What a helical minibinder needs against a DUF596 domain protein

Our target is a DUF596 domain-containing protein from the Klebsiella/Raoultella group, and the binder is a helical minibinder of 86 residues. Here are the two chains we start from.

Target sequence: MAYLTEKQYQERKEFLRGASTTMLWKNIDPESVDGVYKLTYKEEKSLYIWFIRRLLEDGEIKLARHGKFLSGSIDKQIEAFEMAFPKTEDDMDCDAFEGFWFLSENCPAGIVWIHENGYQDST

Starting binder sequence: GKSVEEIIEEIEEILQEKKEEMKSSPKIKNVIQQMSESELERLIEEQAFFQARNFAKRGFSEYVEEKVIFEIAKSFMEELVEILRS

Predicted starting complex, target first:
């Protein structure tokens, strides 16, 4: 699986702090300098879910829907995301709008970033 | 090789094609029409960033700074949102 090193994770986390579910899609992977490096849809999905789980475990984010934090363990929340996540790239996108699914009613949650001063940044 | 101006024109052509495709989508229109002003402003910024990253991954940033590509993409997204919310 394409996972980040600890250094890569810390750098990506700080770069993406404040991002919505949509903004994270396909923006977690290390930057490709040659432009030909491309993860498959399944690899992008796995990396996304791994990153969200890591952020939840580290207390950097919470998941919320309609103004309320999701209940249950991190494992249950991640399972909900995995079950709802589109099986194919075609189901993830809408026409030329890549990652449209994250804006749809089928996406189980949005991201709320937790800052050290107690400020919460709903996306 | 190609000039900066030629690369920018290519970027604009690609974005125009994407805009035309999204403009005719009932699903995208429905989502845009339900969003608040602040949600739309955030969507525009995020999609512009997403597009700029896509162009950079295709090698366009060797010729045109990603920040410039971002501003171009932002303009196209603003136009799209304006059309769809009307």
């Amino acid at each position: 699986m394409a996972y980040l090193t600890e250094k890569q994770y810390q750098e990506r986390k700080e770069f993406l702090r404040g991002a919505s579910t949509t903004m994270l899609w396909k923006n977690i992977d290390p930057e490709s300098v040659d432009g030909v490096y491309k993860l498959t849809y399944k690899e992008e999905k796995s990396l996304y879910i791994w990153f969200i789980r890591r952020l939840l475990e580290d207390g950097e984010i919470k998941l919320a829907r309609h103004g309320k934090f999701l209940s249950g363990s991190i494992d249950k929340q991640i399972e909900a995301f995995e079950m709802a996540f589109p099986k194919t790239e075609d189901d993830m996108d809408c026409d030329a709008f890549e990652g449209f699914w994250f804006l749809s009613e089928n996406c189980p949650a949005g991201i709320v970033w937790i800052h050290e001063n107690g400020y919460q940044d709903s996306t | 090789g190609k000039s900066v101006e030629e690369i920018i024109e290519e970027i604009e052509e690609i974005l125009q094609e994407k805009k035309e495709e999204m403009k005719s989508s009932p699903k995208i229109k429905n989502v845009i029409q339900q969003m608040s002003e602040s949600e739309l402003e955030r969507l525009i910024e995020e999609q512009a960033f997403f597009q700029a990253r896509n162009f950079a991954k295709r090698g366009f940033s060797e010729y045109v700074e990603e920040k410039v590509i971002f501003e171009i993409a932002k303009s196209f997204m603003e136009e799209l949102v304006e059309i769809l919310r009307s």

Let me show you how the starting design sits. Helix 1 of the binder lies along the target's 94-98 loop: K18, E21 and M22 all touch A96, M22 also reaches F97, and K18 forms a salt bridge with E98. In the loop after that helix, S25 hydrogen-bonds to D95. Helix 2 brings K27, I28 and V31 to a greasy patch made of the target's C94, F97, F100 and L103. Helix 3 is the long contact surface. R42 and E46 meet G18, S20, M23 and T123, while F49 and F50 cover F15, M23, W25, K26 and E98. Further along, R53 and K57 pair with the acids E31 and D29.

One caution before we change anything: every structure here is a model, and every verdict on binding is a prediction computed from the modelled interface, not a measurement. Each mutant is compared with the parent sequence, meaning the best design up to that point.

We begin on helix 3, with two swaps made together, R42->F and E46->A. Predicted affinity decreases. In the parent sequence, R42 hydrogen-bonds to the backbone of the target's G18 and rests against T123, while E46 hydrogen-bonds to S20 and touches M23. In the mutant, F42 and A46 both touch only M23. Contacts from E21 to A96 and from S25 to D95 also disappear. A likely reason is that two polar side chains with polar partners give way to two that cannot hydrogen-bond, though we can't say which swap costs more. The parent sequence stays as it was.

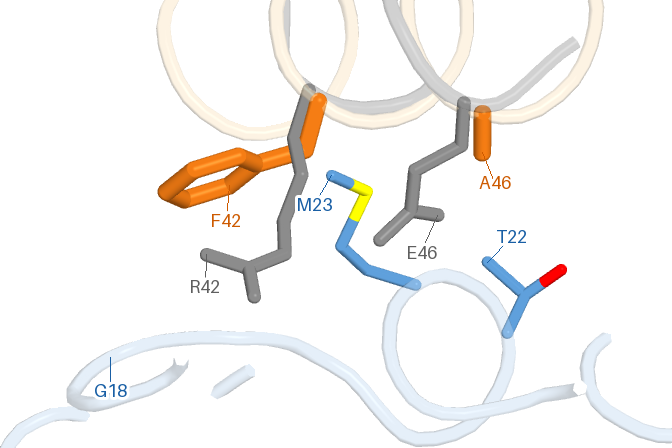
Close-up of R42->F and E46->A, old side chains gray and new ones orange, with the target's G18, T22 and M23 in blue and the old binder laid onto the new pose. These views use one predicted model apiece and draw its polar contacts as dashes; the text goes by what most predictions agree on, which may be fewer bonds.

The next mutant pairs I28->E on helix 2 with F49->M on helix 3. Predicted affinity drops sharply. I28 normally nestles among the target's C94, F97 and F100; E28 keeps C94 and F100 but loses F97. F49 touches F15 and M23, and M49 keeps only M23. The whole binder also shifts in the model, so several neighboring contacts are rearranged. My inference is that a charged glutamate is poorly suited to a greasy patch, but F49->M is in the same mutant and may share the blame. Neither swap is kept.

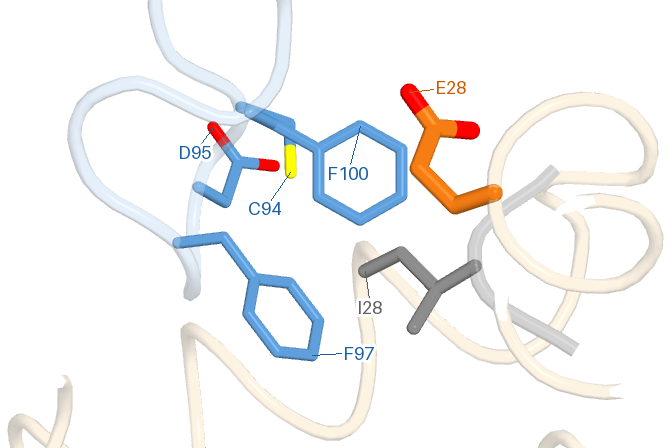
Close-up of I28->E, with the target's C94, D95, F97 and F100 drawn.

Now a single swap at the start of helix 3, E39->K. Predicted affinity increases. E39 has no steady contact with the target, and K39 does little more than graze T123. The more telling change is next door: the binder's R42 now forms a salt bridge with the target's D121. R53 also gains a hydrogen bond to N27, while K57 loses one to the backbone of K26. Probably a positive charge is simply more welcome than a negative one near an acidic residue such as D121. E39->K is carried forward, so K39 belongs to the parent sequence from here on.

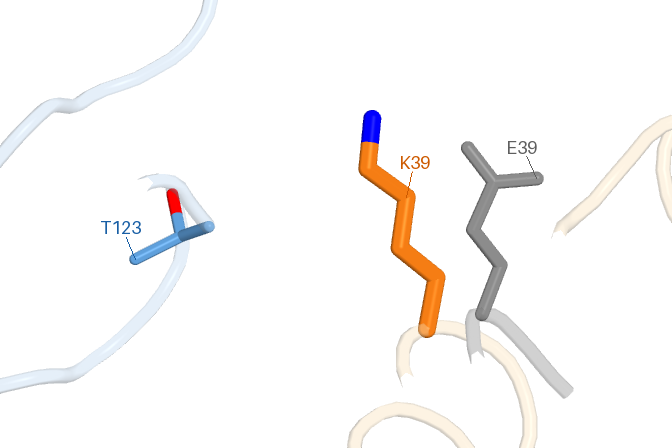
Close-up of E39->K, with the target's T123 drawn.

Here the swaps are K18->A on helix 1 and V31->T on helix 2. Predicted affinity decreases. K18 lies against A96 and forms a salt bridge with E98; A18 is left with a faint contact to A96. V31 touches F100 and L103, and T31 keeps only F100. The R42 salt bridge to D121 is lost as well, along with the hydrogen bond from S25 to D95. Both swaps shorten or weaken a contact, and the loss of the lysine's charge opposite E98 is a plausible part of the cost. The two are not separated, and the parent sequence is unchanged.

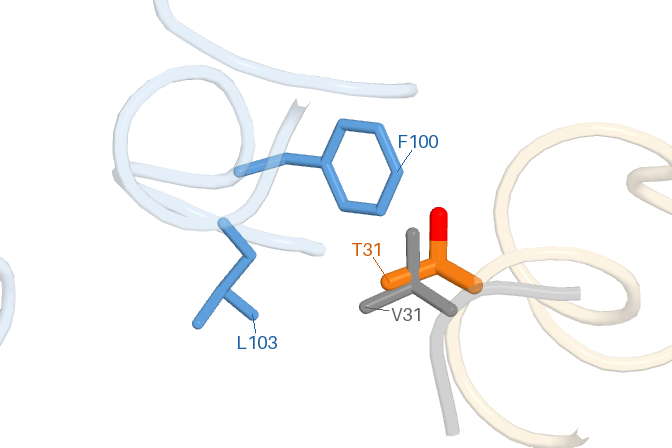
Close-up of V31->T, with the target's F100 and L103 drawn.

Back on helix 3, the mutant has one swap, Q51->F. Predicted affinity decreases. Neither the glutamine nor the phenylalanine has a steady contact with the target, and no other contact is seen to change. So the interface doesn't explain this result, and I'd rather leave it open than invent a story. Q51 stays.

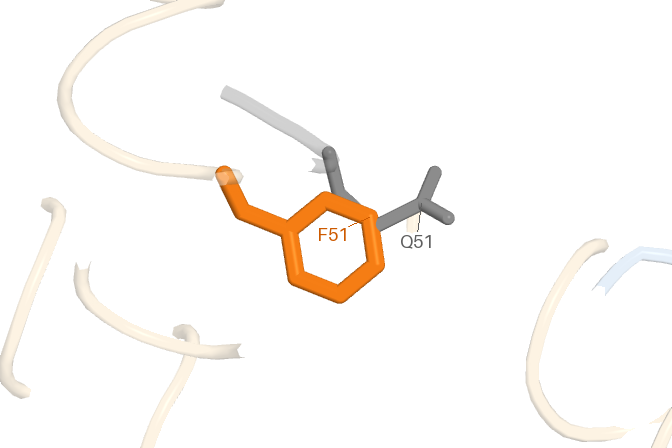
Close-up of Q51->F, where no target residue is close enough to be drawn.

This mutant combines M22->Y on helix 1 with K57->Y far along helix 3. Predicted affinity falls a long way. Y22 touches the same two target residues as M22, A96 and F97. K57 has only a light contact with K26 in the parent sequence, whereas Y57 lies against F15 and V33. Elsewhere, F49 loses F15, V31 loses L103, and E21 loses its hydrogen bond to the backbone of A96. One possible reading is that bulky Y57 takes over space at F15 that F49 was using. Still, the swaps come as a pair, so neither can be singled out, and both are dropped.

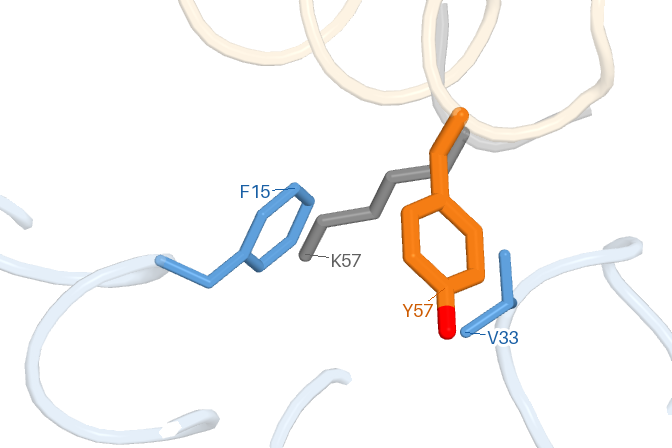
Close-up of K57->Y, with the target's F15 and V33 drawn and the old binder laid onto the new pose.

A gentle one on helix 3: E41->D. Predicted affinity stays about the same. Neither side chain has a steady contact with the target, and the negative charge is preserved, so a flat result is what we might expect. The parent sequence keeps E41.

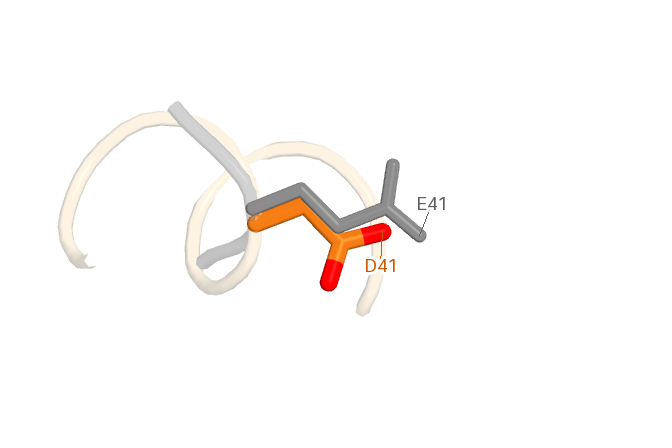
Close-up of E41->D, where no target residue is close enough to be drawn.

Next, F50->L, alone, in the middle of helix 3. Predicted affinity decreases. F50 lies over the target's K26 and E98. L50 loses both and has just a loose contact with T22 and N27, and L43 lets go of L103. Leucine is smaller and has no aromatic ring, which probably leaves this stretch of the target less well covered. Because the swap is on its own, the loss belongs to position 50. F50 remains in the parent sequence.

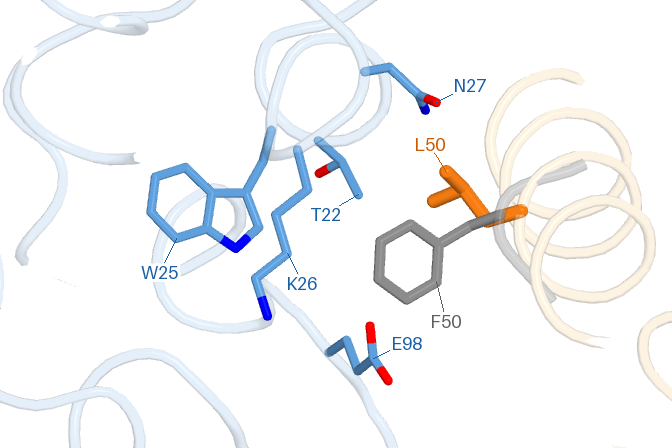
Close-up of F50->L, with the target's T22, W25, K26, N27 and E98 drawn.

Two swaps now, E21->M on helix 1 and K39->R on helix 3. Predicted affinity is essentially unchanged. E21 touches A96 and hydrogen-bonds to its backbone. M21 gives up that hydrogen bond but touches both D95 and A96. R39 loses the slight contact K39 had with T123. S25 gains contact with D95 and M35 with L103, while R53 loses its hydrogen bond to N27. It looks like a trade, with nonpolar contact gained and hydrogen bonds lost. Neither swap is carried forward.

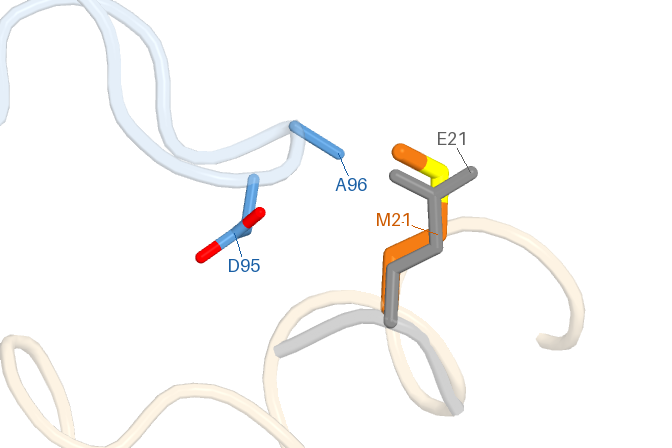
Close-up of E21->M, with the target's D95 and A96 drawn.

Three swaps this time: E21->I on helix 1, with S38->R and R58->L on helix 3. Predicted affinity increases. I21 touches D95 and A96, just as M21 did, and again the hydrogen bond to the backbone of A96 is gone. S38 has no steady contact, but R38 hydrogen-bonds to the backbone of the target's S122. Position 58 has no steady contact before or after. The new arginine contact is a reasonable candidate for the gain, since a long polar side chain now reaches where serine did not, but nothing here isolates it. All three swaps enter the parent sequence.

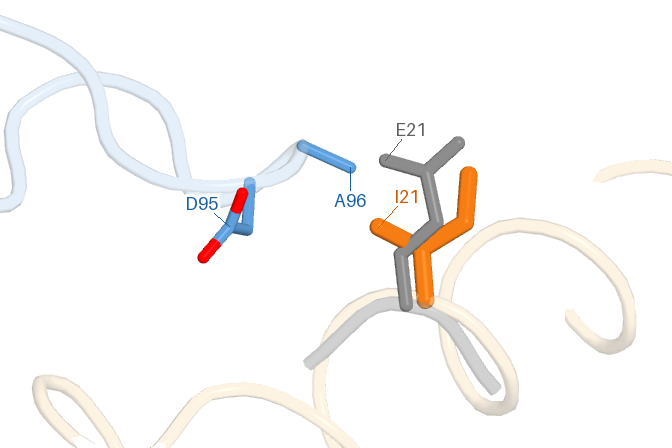
Close-up of E21->I, with the target's D95 and A96 drawn.

Now two neighbors on helix 3, F49->R and F50->H. Predicted affinity increases. F49 touches F15 and M23; R49 still touches M23 and hydrogen-bonds to the backbone of F15. F50 touches E98 in this parent sequence, and H50 hydrogen-bonds to both N27 and E98. Around them, N54 gains a hydrogen bond to E98, R53 gains one to the backbone of D29, and K57 forms a salt bridge with D29. R53 and K57 both give up V33. The inference is that polar side chains suit a polar loop better than two phenylalanines do, with credit shared between the swaps. Both are kept, so R49 and H50 are now our reference.

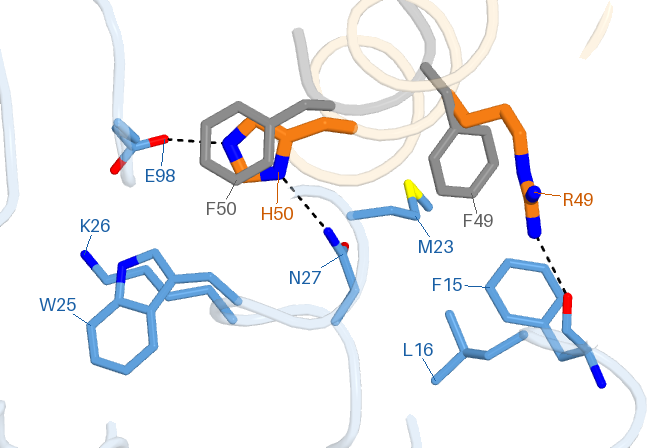
Close-up of F49->R and F50->H, with the target's F15, L16, M23, W25, K26, N27 and E98 drawn.

The mutant that follows has I32->F on helix 2, plus A48->G and R49->F on helix 3. Predicted affinity decreases. F32 brushes against F97 where I32 had no steady contact, and position 48 makes none either way. F49 touches F15 and M23 but loses the hydrogen bond to the backbone of F15. R53 also loses its hydrogen bond to the backbone of D29, although it no longer sits near the like charge of R12. Losing polar contacts may outweigh the added aromatic surface; glycine's tendency to loosen a helix is another possible cost. The three effects can't be untangled, and R49 stays.

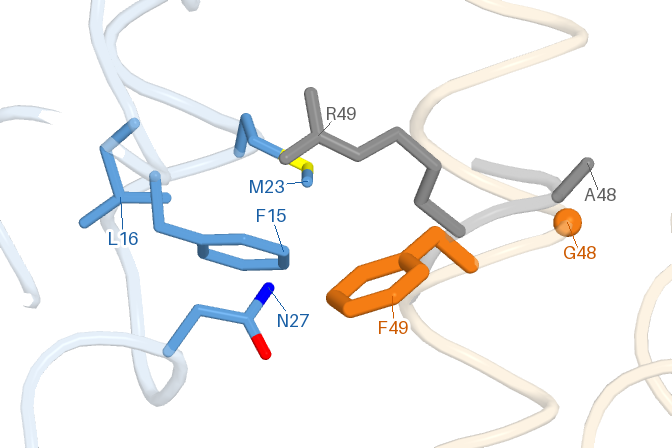
Close-up of R49->F and A48->G, with the target's F15, L16, M23 and N27 drawn.

Three more swaps: I28->L on helix 2, with H50->I and N54->Q on helix 3. Predicted affinity decreases. L28 keeps F97 and F100 but loses C94. I50 touches M23, and the hydrogen bonds from H50 to N27 and E98 are gone. Q54 keeps the hydrogen bond to E98 that N54 had. K57 loses its salt bridge with D29, and R53 a hydrogen bond to the backbone of K26. The lost polar contacts at position 50 are a plausible cause, but this mutant alone can't show it. The parent sequence is unchanged.

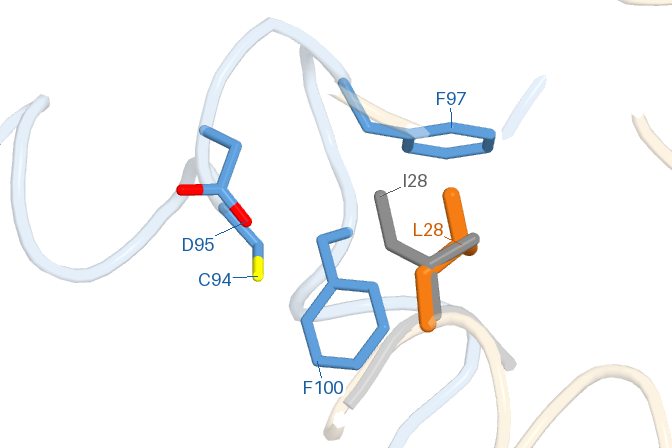
Close-up of I28->L, with the target's C94, D95, F97 and F100 drawn.

So here is H50->I by itself. Predicted affinity decreases. I50 touches T22 and M23, but N27 and E98 lose their hydrogen bonds with H50. R49 loses its hydrogen bond to the backbone of F15, and R53 the one to the backbone of K26. Isoleucine's side chain cannot hydrogen-bond, which probably explains much of the loss. This time the cost can be assigned to position 50, and H50 stays.

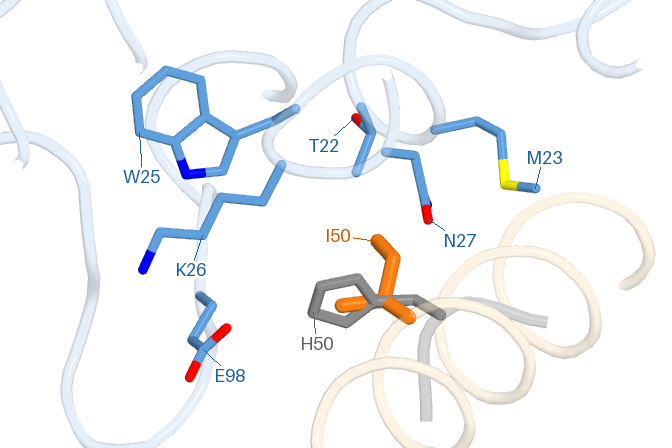
Close-up of H50->I, with the target's T22, M23, W25, K26, N27 and E98 drawn.

This mutant has E17->K on helix 1, I32->F on helix 2 and R49->F on helix 3. Predicted affinity decreases. Position 17 has no steady contact in either form. F32 gains F97, and F49 touches F15, M23 and N27, yet the hydrogen bond from R49 to the backbone of F15 is lost, as is the one from H50 to N27. E46 and K57 pick up hydrogen bonds to T22 and to the backbone of K26. Again, extra aromatic contact does not seem to repay the polar contacts given up, though three swaps are mixed together. None is carried forward.

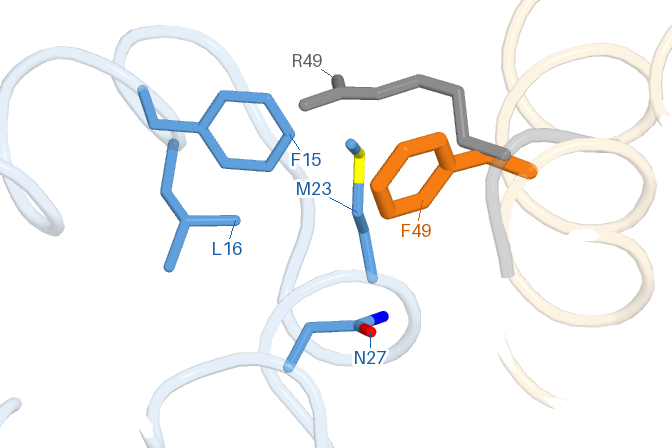
Close-up of R49->F, with the target's F15, L16, M23 and N27 drawn.

Another set of three: I32->F on helix 2, with H50->I and R53->Q on helix 3. Predicted affinity decreases. F32 touches F97, and I50 touches M23 and K26 without the old hydrogen bonds to N27 and E98. R53 is a busy residue in the parent sequence: it forms salt bridges with D29 and E31 and hydrogen bonds to N27 and to the backbone of K26 and D29. Q53 keeps only the one to N27. A neutral glutamine can't pair with those acids, a likely cost on top of the one already seen for H50->I. R53 stays.

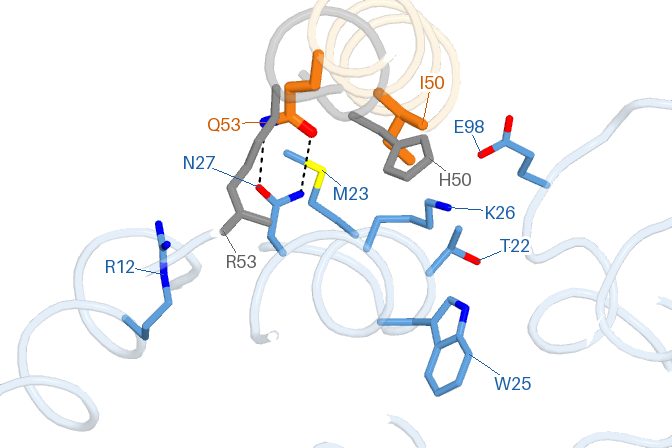
Close-up of R53->Q and H50->I, with the target's R12, T22, M23, W25, K26, N27 and E98 drawn.

Here we have K27->E on helix 2, with K39->M and R49->K on helix 3. Predicted affinity drops steeply. In the parent sequence, K27 lies against C94 and F100, K39 grazes T123, and R49 holds the backbone of F15 and touches M23. For the mutant, the model doesn't settle on a trustworthy arrangement, so there are no new contacts to interpret. K27->E reverses a charge and K39->M removes one, but which swap does the damage stays unknown. The parent sequence is retained.

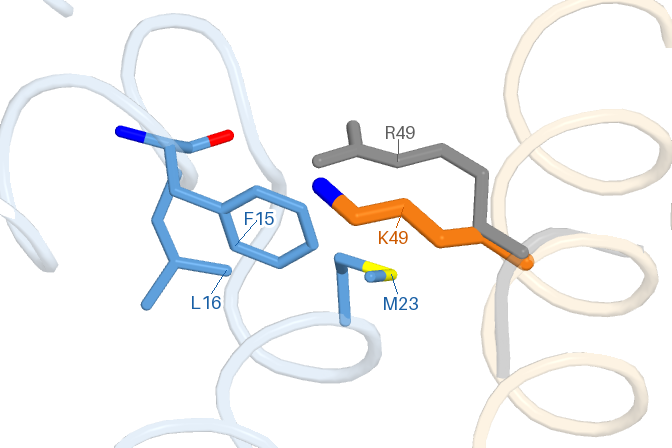
Close-up of R49->K, with the target's F15, L16 and M23 drawn and the variant laid onto the earlier design's pose.

And now K39->E, H50->F and R53->E, all on helix 3. Predicted affinity again falls a long way. E39 loses the slight contact with T123. F50 has only loose contact with K26, N27 and E98, in place of hydrogen bonds to the last two. E53 forms a salt bridge with the target's R12, but the links from R53 to D29 and E31 are gone, and K57 loses D29 too. Placing a negative charge at position 53, close to those acids, is the likeliest problem, although all three swaps may contribute. None is kept.

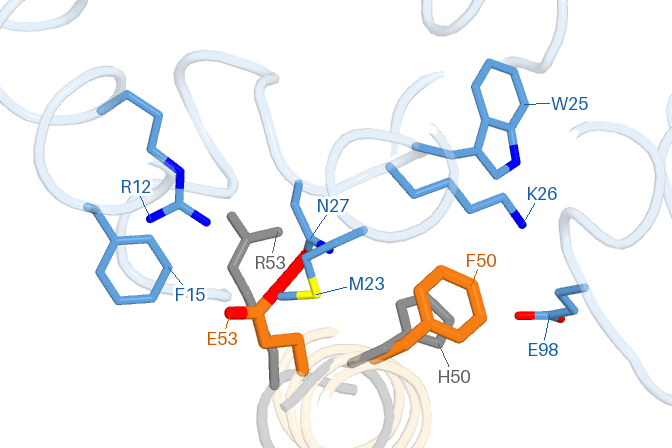
Close-up of R53->E and H50->F, with the target's R12, F15, M23, W25, K26, N27 and E98 drawn.

That leaves the parent sequence with H50 and R49 as the overall best. It differs from the starting design by E21->I, S38->R, E39->K, F49->R, F50->H and R58->L, and its predicted affinity is far higher than that of the start.

Final binder sequence: GKSVEEIIEEIEEILQEKKEIMKSSPKIKNVIQQMSERKLERLIEEQARHQARNFAKLGFSEYVEEKVIFEIAKSFMEELVEILRS

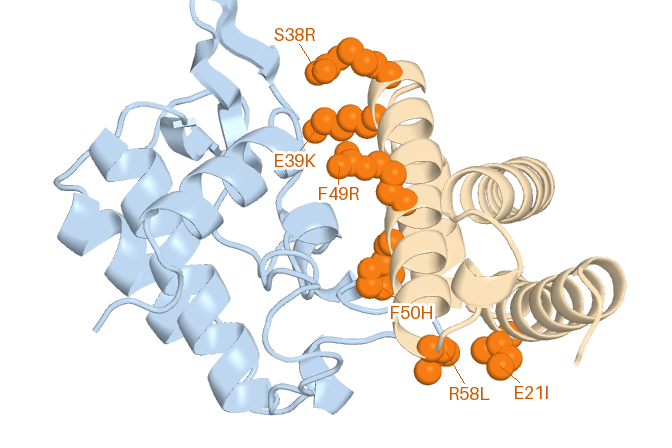
The whole final complex, target pale blue and binder pale orange, with the side chains that differ from the start shown as orange spheres.

So what does this target want from a binder? On helix 2, the predictions favor nonpolar side chains at positions 28 and 31, against the target's C94, F97, F100 and L103. Glutamate at 28 and threonine at 31 each appear in mutants that lose, though never alone. On helix 1, M22 covers A96 and F97, and position 21 tolerates a nonpolar residue beside D95 and A96.

Helix 3 asks for something different. Near D121, S122 and T123, the predictions favor positive or polar side chains: lysine at 39 is supported by a swap made alone, while arginine at 38 and 42 rests on combined swaps. At position 50, histidine is favored, with hydrogen bonds to N27 and E98. Isoleucine there loses on its own, as does leucine in place of the earlier phenylalanine. At 49, arginine looks better than phenylalanine, but always in company with other changes. At 53, arginine suits the acids D29 and E31, and K57 adds a second positive charge near D29; both glutamine and glutamate at 53 come with losses.

What to avoid, then, is a negative charge at 28, 39 or 53, and trading the polar contacts of helix 3 for greasy bulk. And keep some humility about residues that don't touch the target: Q51->F costs predicted affinity for reasons the contacts never reveal.